# Side-chain substitutions in a nanobody modelled against a Shewanella protein tyrosine phosphatase

Target, Shewanella protein tyrosine phosphatase: MKKRILFLCVGNSARSQLAEALLKHQAQDLFEVFSAGTEPEPIDERTLYVLQKNNLDTSELRSKSVNEFSGQSFDFVISLCEKSTQECQSFPLADKIIAWDYPDPRIESGTRGFEQTFRELNERIKMFVLVQSKDLND

Starting nanobody (numbered sequentially, not by an antibody scheme): EVQLVESGGGVVQPGGSLRLSCVASRIIFSINDMAWYRQTPGNQRDWLATIFSDGDEIYADSVKGRFTVSRDNAKNTVYLQMNSLRPEDTALYYCRDRNNNYWGQGTLVTVSS

Co-folded model of the target and the binder:
């Protein structure tokens, strides 16, 4: 049975969308992967750009409220920003809550912040997958 | 009050070209990031291209290589050059001021098969 992962940030327009796409790409055979926001906003087109540039599928992305997952349980809830980290500490149906705080890439104009966040998340998610794969085999 | 006025839409045969214009008023245009979107009935607006204030451009994969965004800050105008048009490019085309989240009324492009 696949572990259920929820990536959380405020807007679900940038960081959590990047993380969802990356984990799906790397390990969707091991995980059911979701993302949501506490104050959802339209997907930033720089998210679409960075994913497409790296040959990741963007056709099914949408911005979602965390409330859509009310009453659902997750093996991991991974918060990607300081504000959502504080809010997700009280998420009642998560087995484990992890904070991977990243700066909001939307603050700067252009794509540079999004590209850096993509690279950093890609490496962090590789390590997460490696650890979880060993745990599953053990 | 900010106004964005799109123009240049029309009817064109598949394989043809059109150039859209969007004239902005009452903003400091040279510091704004500008974008183009399109919409078909019953669907959300699809992002096509963004041109940043520093001149950098990004494109959606669906239009990359066929569409080119550009700007003329002296005329407060952003352009969308559309080449190799296909019937699926038929839509209402909008420009957007990303910094202030303003939208124009749109200009219709019809690619007749």
């Amino acid at each position: 049975m696949k572990k259920r992962i929820l990536f959380l940030c405020v807007g679900n327009s940038a960081r959590s969308q990047l993380a969802e796409a990356l984990l799906k790409h790397q390990a969707q055979d091991l995980f059911e992967v979701f993302s949501a926001g506490t104050e959802p906003e339209p997907i930033d087109e720089r998210t679409l750009y960075v994913l497409q540039k790296n040959n990741l599928d963007t056709s099914e992305l949408r911005s979602k409220s965390v409330n859509e997952f009310s009453g659902q349980s997750f093996d991991f809830v991974i918060s990607l920003c300081e504000k959502s980290t504080q809010e997700c500490q009280s998420f009642p149906l998560a087995d484990k809550i992890i904070a991977w705080d990243y700066p909001d890439p939307r603050i700067e104009s252009g794509t540079r912040g999004f590209e850096q966040t993509f690279r950093e998340l890609n490496e962090r998610i590789k390590m997460f997958v490696l650890v979880q794969s060993k745990d599953l085999n053990d | 009050e900010v106004q964005l006025v799109e123009s240049g839409g029309g009817v064109v045969q598949p394989g043809g070209s059109l150039r859209l214009s969007c004239v902005a008023s009452r903003i400091i245009f040279s510091i704004n990031d500008m974008a183009w979107y399109r919409q078909t009935p019953g669907n959300q607006r699809d992002w096509l291209a963004t041109i940043f204030s520093d001149g950098d451009e990004i494109y959606a994969d669906s239009v990359k290589g066929r569409f080119t965004v550009s700007r003329d800050n002296a005329k407060n105008t952003v352009y969308l050059q559309m080449n190799s048009l296909r019937p699926e490019d038929t839509a209402l085309y909008y420009c957007r001021d990303r910094n202030n989240n303003y939208w124009g009324q749109g200009t219709l492009v019809t690619v007749s098969s």

All structures and outcomes below are computed predictions, and none has been checked by experiment.

## CDR2 and the flanking loops

The first mutant combines T50→N, F52→N and I58→D in CDR2 with R96→N in CDR3, and its predicted affinity falls relative to the starting design, which remains the working design. Originally, binder T50 hydrogen-bonds to target E45, F52 rests against target R46, G110 and T111, and I58 lies against target Y49 and T111. Binder R96 only grazes E45. The mutant cannot be placed reliably on the target, so its contacts are unknown. Replacing two hydrophobic side chains with small polar ones plausibly removes important packing.

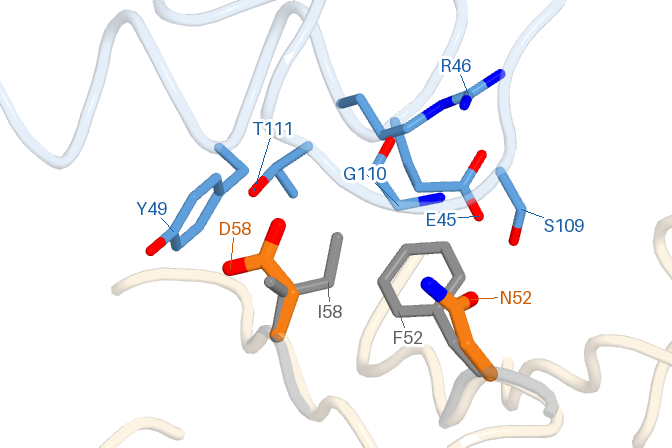
F52→N and I58→D laid onto the earlier pose near target R46, Y49 and T111, with old side chains gray, new ones orange and target residues blue. These views use one predicted model apiece and draw its polar contacts as dashes; the text follows the consensus of the predictions, so the two can differ.

Pairing N32→I in CDR1 with N99→D in CDR3 is predicted to be harmless but brings no gain, and the pair is not kept. Neither position holds a stable contact with the target before or after, which fits the indifference to added hydrophobicity and charge.

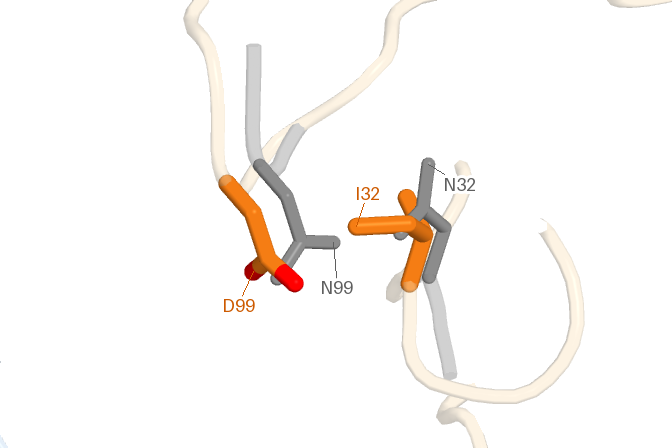
N32→I and N99→D, with no target residue close enough to draw.

With D33→E, T50→L, I58→R and R98→S, the modelled interface deteriorates. In the working design, binder D33 in CDR1 hydrogen-bonds to target S109. Binder R98 in CDR3 forms salt bridges with target D44 and E45, despite the like charge of target R46 nearby. Serine cannot pair with those acids as arginine does, and leucine cannot reproduce the T50 hydrogen bond. No dependable pose emerges, and the mutant is dropped.

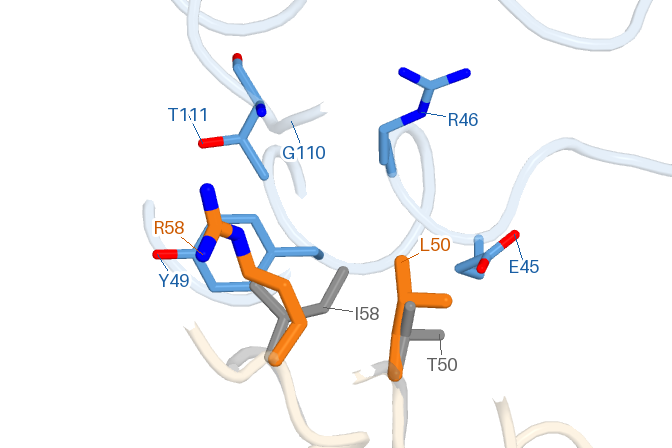
I58→R and T50→L laid onto the earlier pose near target E45, Y49 and T111.

The set D33→S, F52→L, I58→R and Y59→F is expected to hurt, and the working design stands. Binder Y59 in CDR2 only brushes target Y49 and Q52, so its hydroxyl is probably a minor loss. The smaller side chain at binder position 52 and the charge at 58 are likelier causes, although the mutant's position is too uncertain to confirm either.

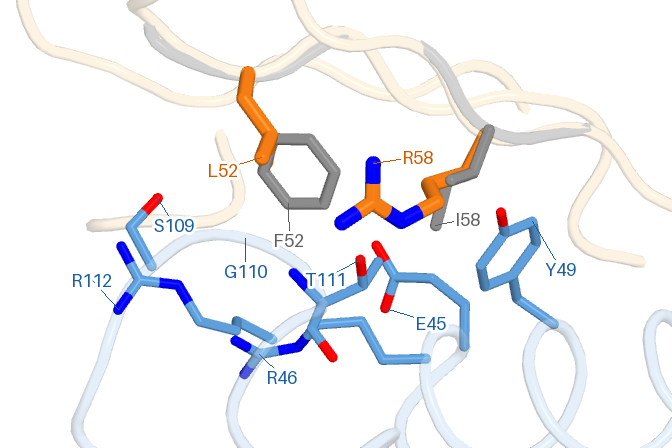
F52→L and I58→R laid onto the earlier pose near target R46, Y49 and T111.

## Around the target's S109–G110 loop

I31→S in CDR1 together with S53→I in CDR2 raises predicted affinity, and this mutant becomes the working design. Binder position 31 has no persistent target contact in either form. Position 53, previously out of contact, now lightly touches target S109. Isoleucine may offer a little more surface to this loop, but so faint a contact does not fully explain the gain.

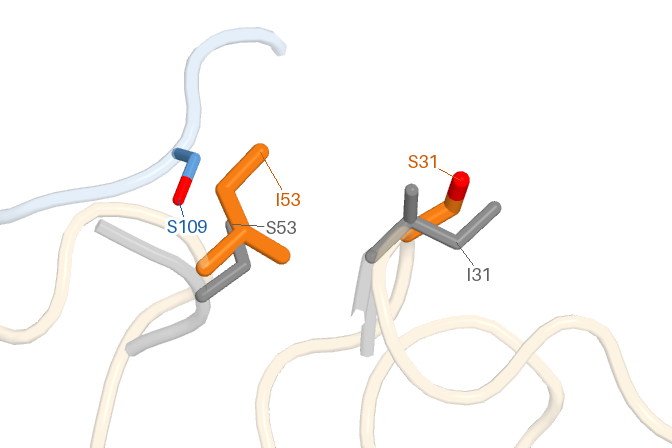
S53→I and I31→S, shown with target S109.

Four CDR2 substitutions, F52→M, I53→V, I58→F and Y59→L, are predicted to be very harmful and are discarded. All the new side chains are hydrophobic, yet the model finds no reliable binding arrangement. Shape therefore seems to matter as well: flexible methionine may not replace the flat ring against target R46, G110 and T111, and phenylalanine may crowd target Y49.

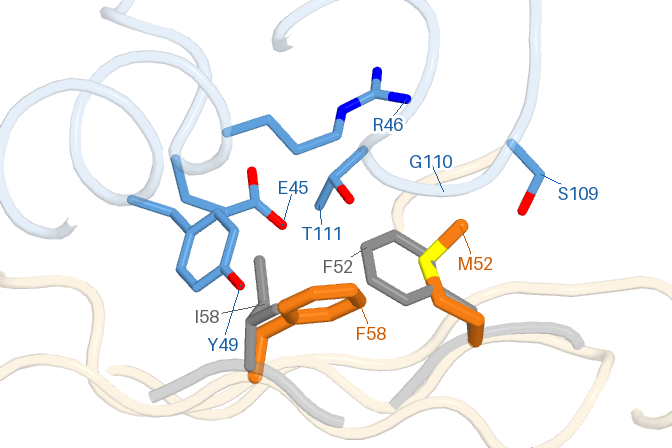
F52→M and I58→F laid onto the earlier pose near target R46, Y49 and T111.

## Target D44–R46 and the adjoining surface

When R96→N accompanies R98→Q, predicted affinity falls sharply, and neither is retained. Two positive charges disappear from CDR3, and the pose becomes uncertain. Binder R96 is only marginally in contact with target E45, so the salt bridges from R98 to target D44 and E45 are the more probable loss. Glutamine can donate hydrogen bonds but cannot form an ion pair.

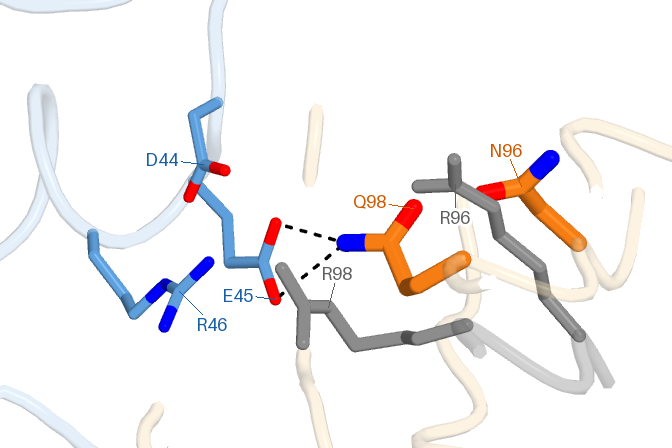
R98→Q and R96→N beside target D44, E45 and R46.

N32→Y with R98→Y is also expected to hurt badly and is set aside. Binder N32 has no regular target contact to lose, whereas tyrosine at 98 offers the target's acids bulk without a complementary charge. With no trustworthy pose, a clash from either new ring remains possible.

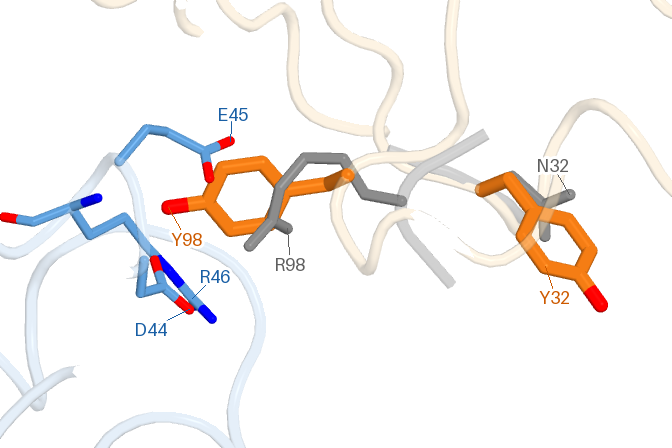
R98→Y and N32→Y laid onto the earlier pose near target D44, E45 and R46.

Combining D33→Q with F52→N makes the modelled interface deteriorate severely, leaving the working design as it is. The pair alters the binder's hydrogen-bond partner for target S109 and removes the ring lying against target R46, G110 and T111. The mutant has no well-defined placement, suggesting that these amides cannot stand in for the original pair.

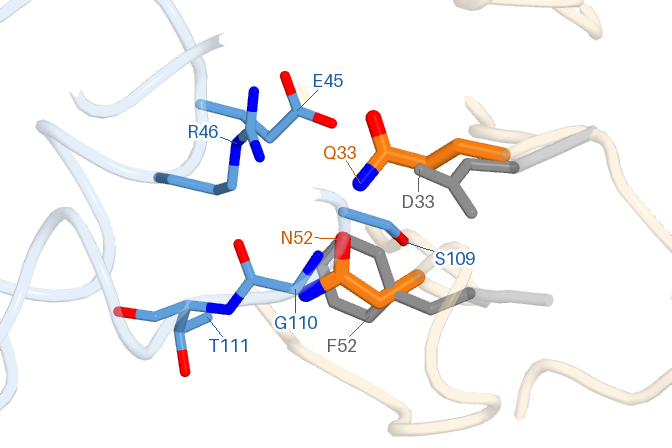
F52→N and D33→Q laid onto the earlier pose near target R46, S109, G110 and T111.

The mutant carrying T50→L, F52→V, I53→P and R98→S shows a large drop in predicted affinity and is not pursued. It gives up the side chains that hydrogen-bond and ion-pair with target E45, shrinks binder residue 52 and constrains the CDR2 backbone with proline. Any of these could account for the failure to settle on a pose.

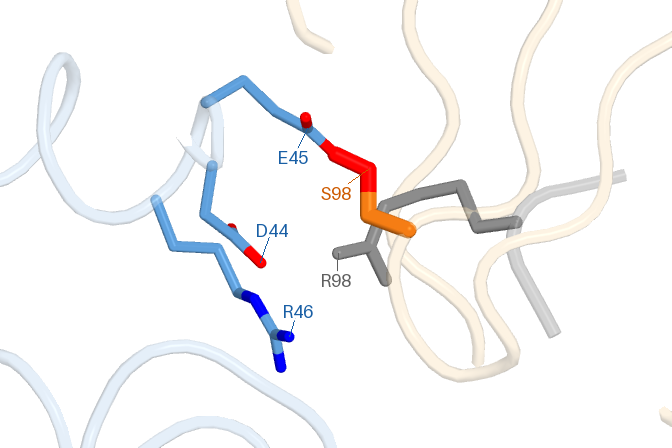
R98→S beside target D44, E45 and R46.

## The surface around target Y49 and T111

With N32→I and D56→N, the modelled interface improves, and both enter the working design. Binder D56 in CDR2 had no lasting target contact, but N56 hydrogen-bonds to target Y49 and T111 and lies against the tyrosine. Unlike aspartate, asparagine can both donate and accept hydrogen bonds, and it is cheaper to bury. Binder position 32 stays out of contact, and N32→I brought no gain in its earlier pairing, so D56→N is the likelier contributor.

The pose also shifts. The backbone of binder S31 now hydrogen-bonds to target S109. Binder D33 trades its hydrogen bond with S109 for one with the target's G110 backbone, while resting against S109. Binder I58 loses contact with target T111, and framework residue D61 loses its backbone hydrogen bond with target Q52.

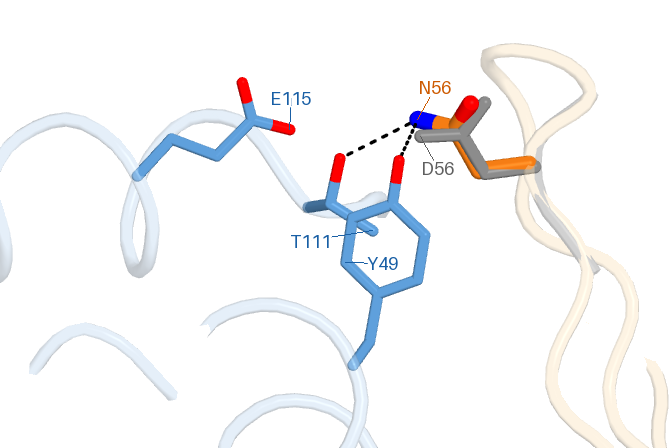
D56→N near target Y49, T111 and E115, with the old binder laid onto the new pose.

D54→R plus R98→E is predicted to be strongly harmful and is not adopted. In the working design, binder D54 in CDR2 hydrogen-bonds to both the side chain and the backbone of target T111, an acceptor role that arginine cannot fill. Glutamate at binder position 98 would face like charges on target D44 and E45. Both reversals are plausible reasons why no credible pose is found.

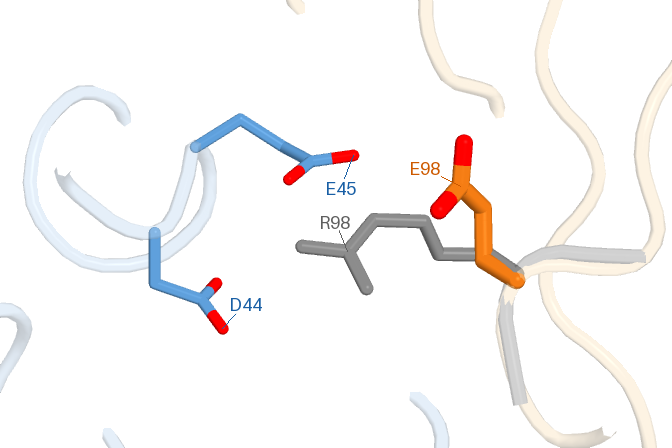
R98→E laid onto the earlier pose near target D44 and E45.

## Contacts spanning target E45 and S109–T111

Predicted affinity rises with I28→D, T50→N, E57→T and N99→D, and all four are carried forward. The substituted sites explain little. Binder position 28 in CDR1 stays out of contact, position 57 in CDR2 still only skims target Y49, and D99 keeps the hydrogen bond to target S109 that N99 has by this stage. Binder N50 remains against target E45 but loses threonine's hydrogen bond.

Elsewhere, binder D33 gains a salt bridge with target R46, and D54 settles against target T111. Binder I58 and R98 no longer press against target E45, and R98 loses its salt bridge with target D44 while keeping the one with E45. The new ion pair may outweigh these losses. The result also suggests that T50→N alone does not explain the first mutant's decline.

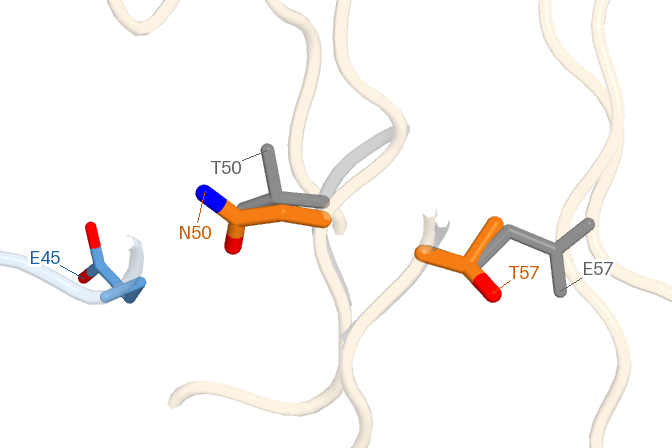
T50→N and E57→T, shown with target E45.

F52→Q together with D54→Q causes a steep fall in predicted affinity, and the working design is unchanged. The binder's F52 ring now spans target E45, R46, G110 and T111, and D54 is closely engaged with T111. Glutamine lacks the ring's flat surface and is probably too long to copy aspartate's hydrogen bonds. The mutant cannot be positioned with any certainty.

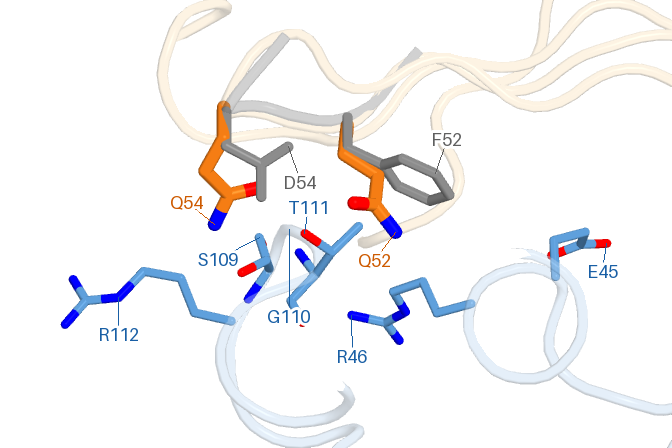
F52→Q and D54→Q laid onto the earlier pose near target R46, G110 and T111.

Under S31→T, N50→T, I53→S and T57→I, the modelled interface deteriorates, and the mutant is not kept. Binder position 31 retains its backbone hydrogen bond to target S109, and position 57 remains peripheral. Binder T50 regains its hydrogen bond to target E45, I58 and R98 close on E45 again, and R98 recovers its salt bridge with target D44. However, binder S53 only grazes target S109 and G110, where isoleucine sat snugly, and D54 fits less closely against target T111. Packing in this region may matter more than the restored contacts.

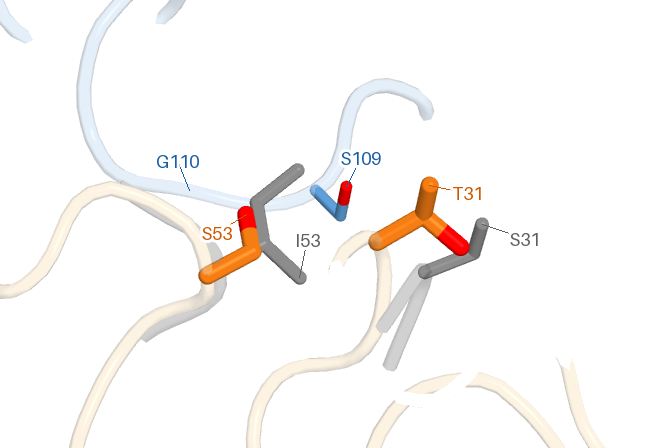
I53→S and S31→T beside target S109 and G110.

## What the predictions favor at this site

The best design overall carries I28→D, I31→S, N32→I, T50→N, S53→I, D56→N, E57→T and N99→D. Its modelled interface is well defined and greatly improved over the start.

Final sequence: EVQLVESGGGVVQPGGSLRLSCVASRIDFSSIDMAWYRQTPGNQRDWLANIFIDGNTIYADSVKGRFTVSRDNAKNTVYLQMNSLRPEDTALYYCRDRDNNYWGQGTLVTVSS

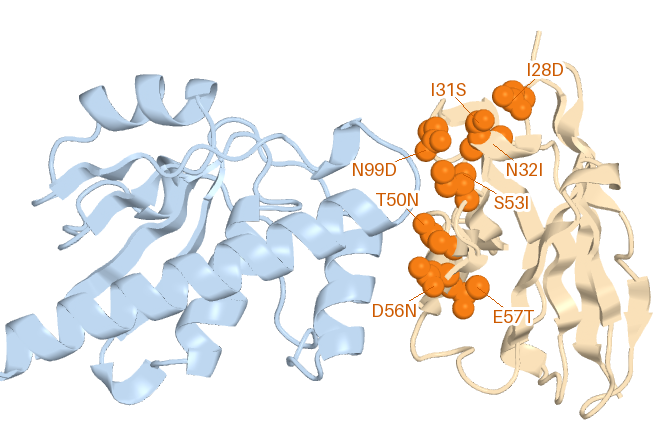
The whole final complex, with the target pale blue, the binder pale orange and side chains that differ from the start as orange spheres.

The predictions favor keeping a phenylalanine ring at binder position 52, against target E45, R46, G110 and T111, and an arginine at binder position 98, paired with target E45. Every mutant that replaces either loses its defined pose, although other substitutions always accompany the change.

Along target S109–T111, the models favor short hydrogen-bonding side chains beside hydrophobic packing. Binder D33 meets the G110 backbone and the charge of target R46, D54 engages T111, D99 and the S31 backbone engage S109, and I53 covers S109 and G110. At target Y49, a neutral amide at binder position 56 appears preferable to an acid. Binder I58 and framework W47 supply nonpolar surface around target L48, while the hydrogen bond from binder position 50 to target E45 appears dispensable.

On these predictions, it is best to avoid removing or reversing the charge at binder position 98, trading the ring at 52 for an aliphatic or polar side chain, adding charge or bulk at 58, replacing the aspartates at 33 and 54, or shrinking I53.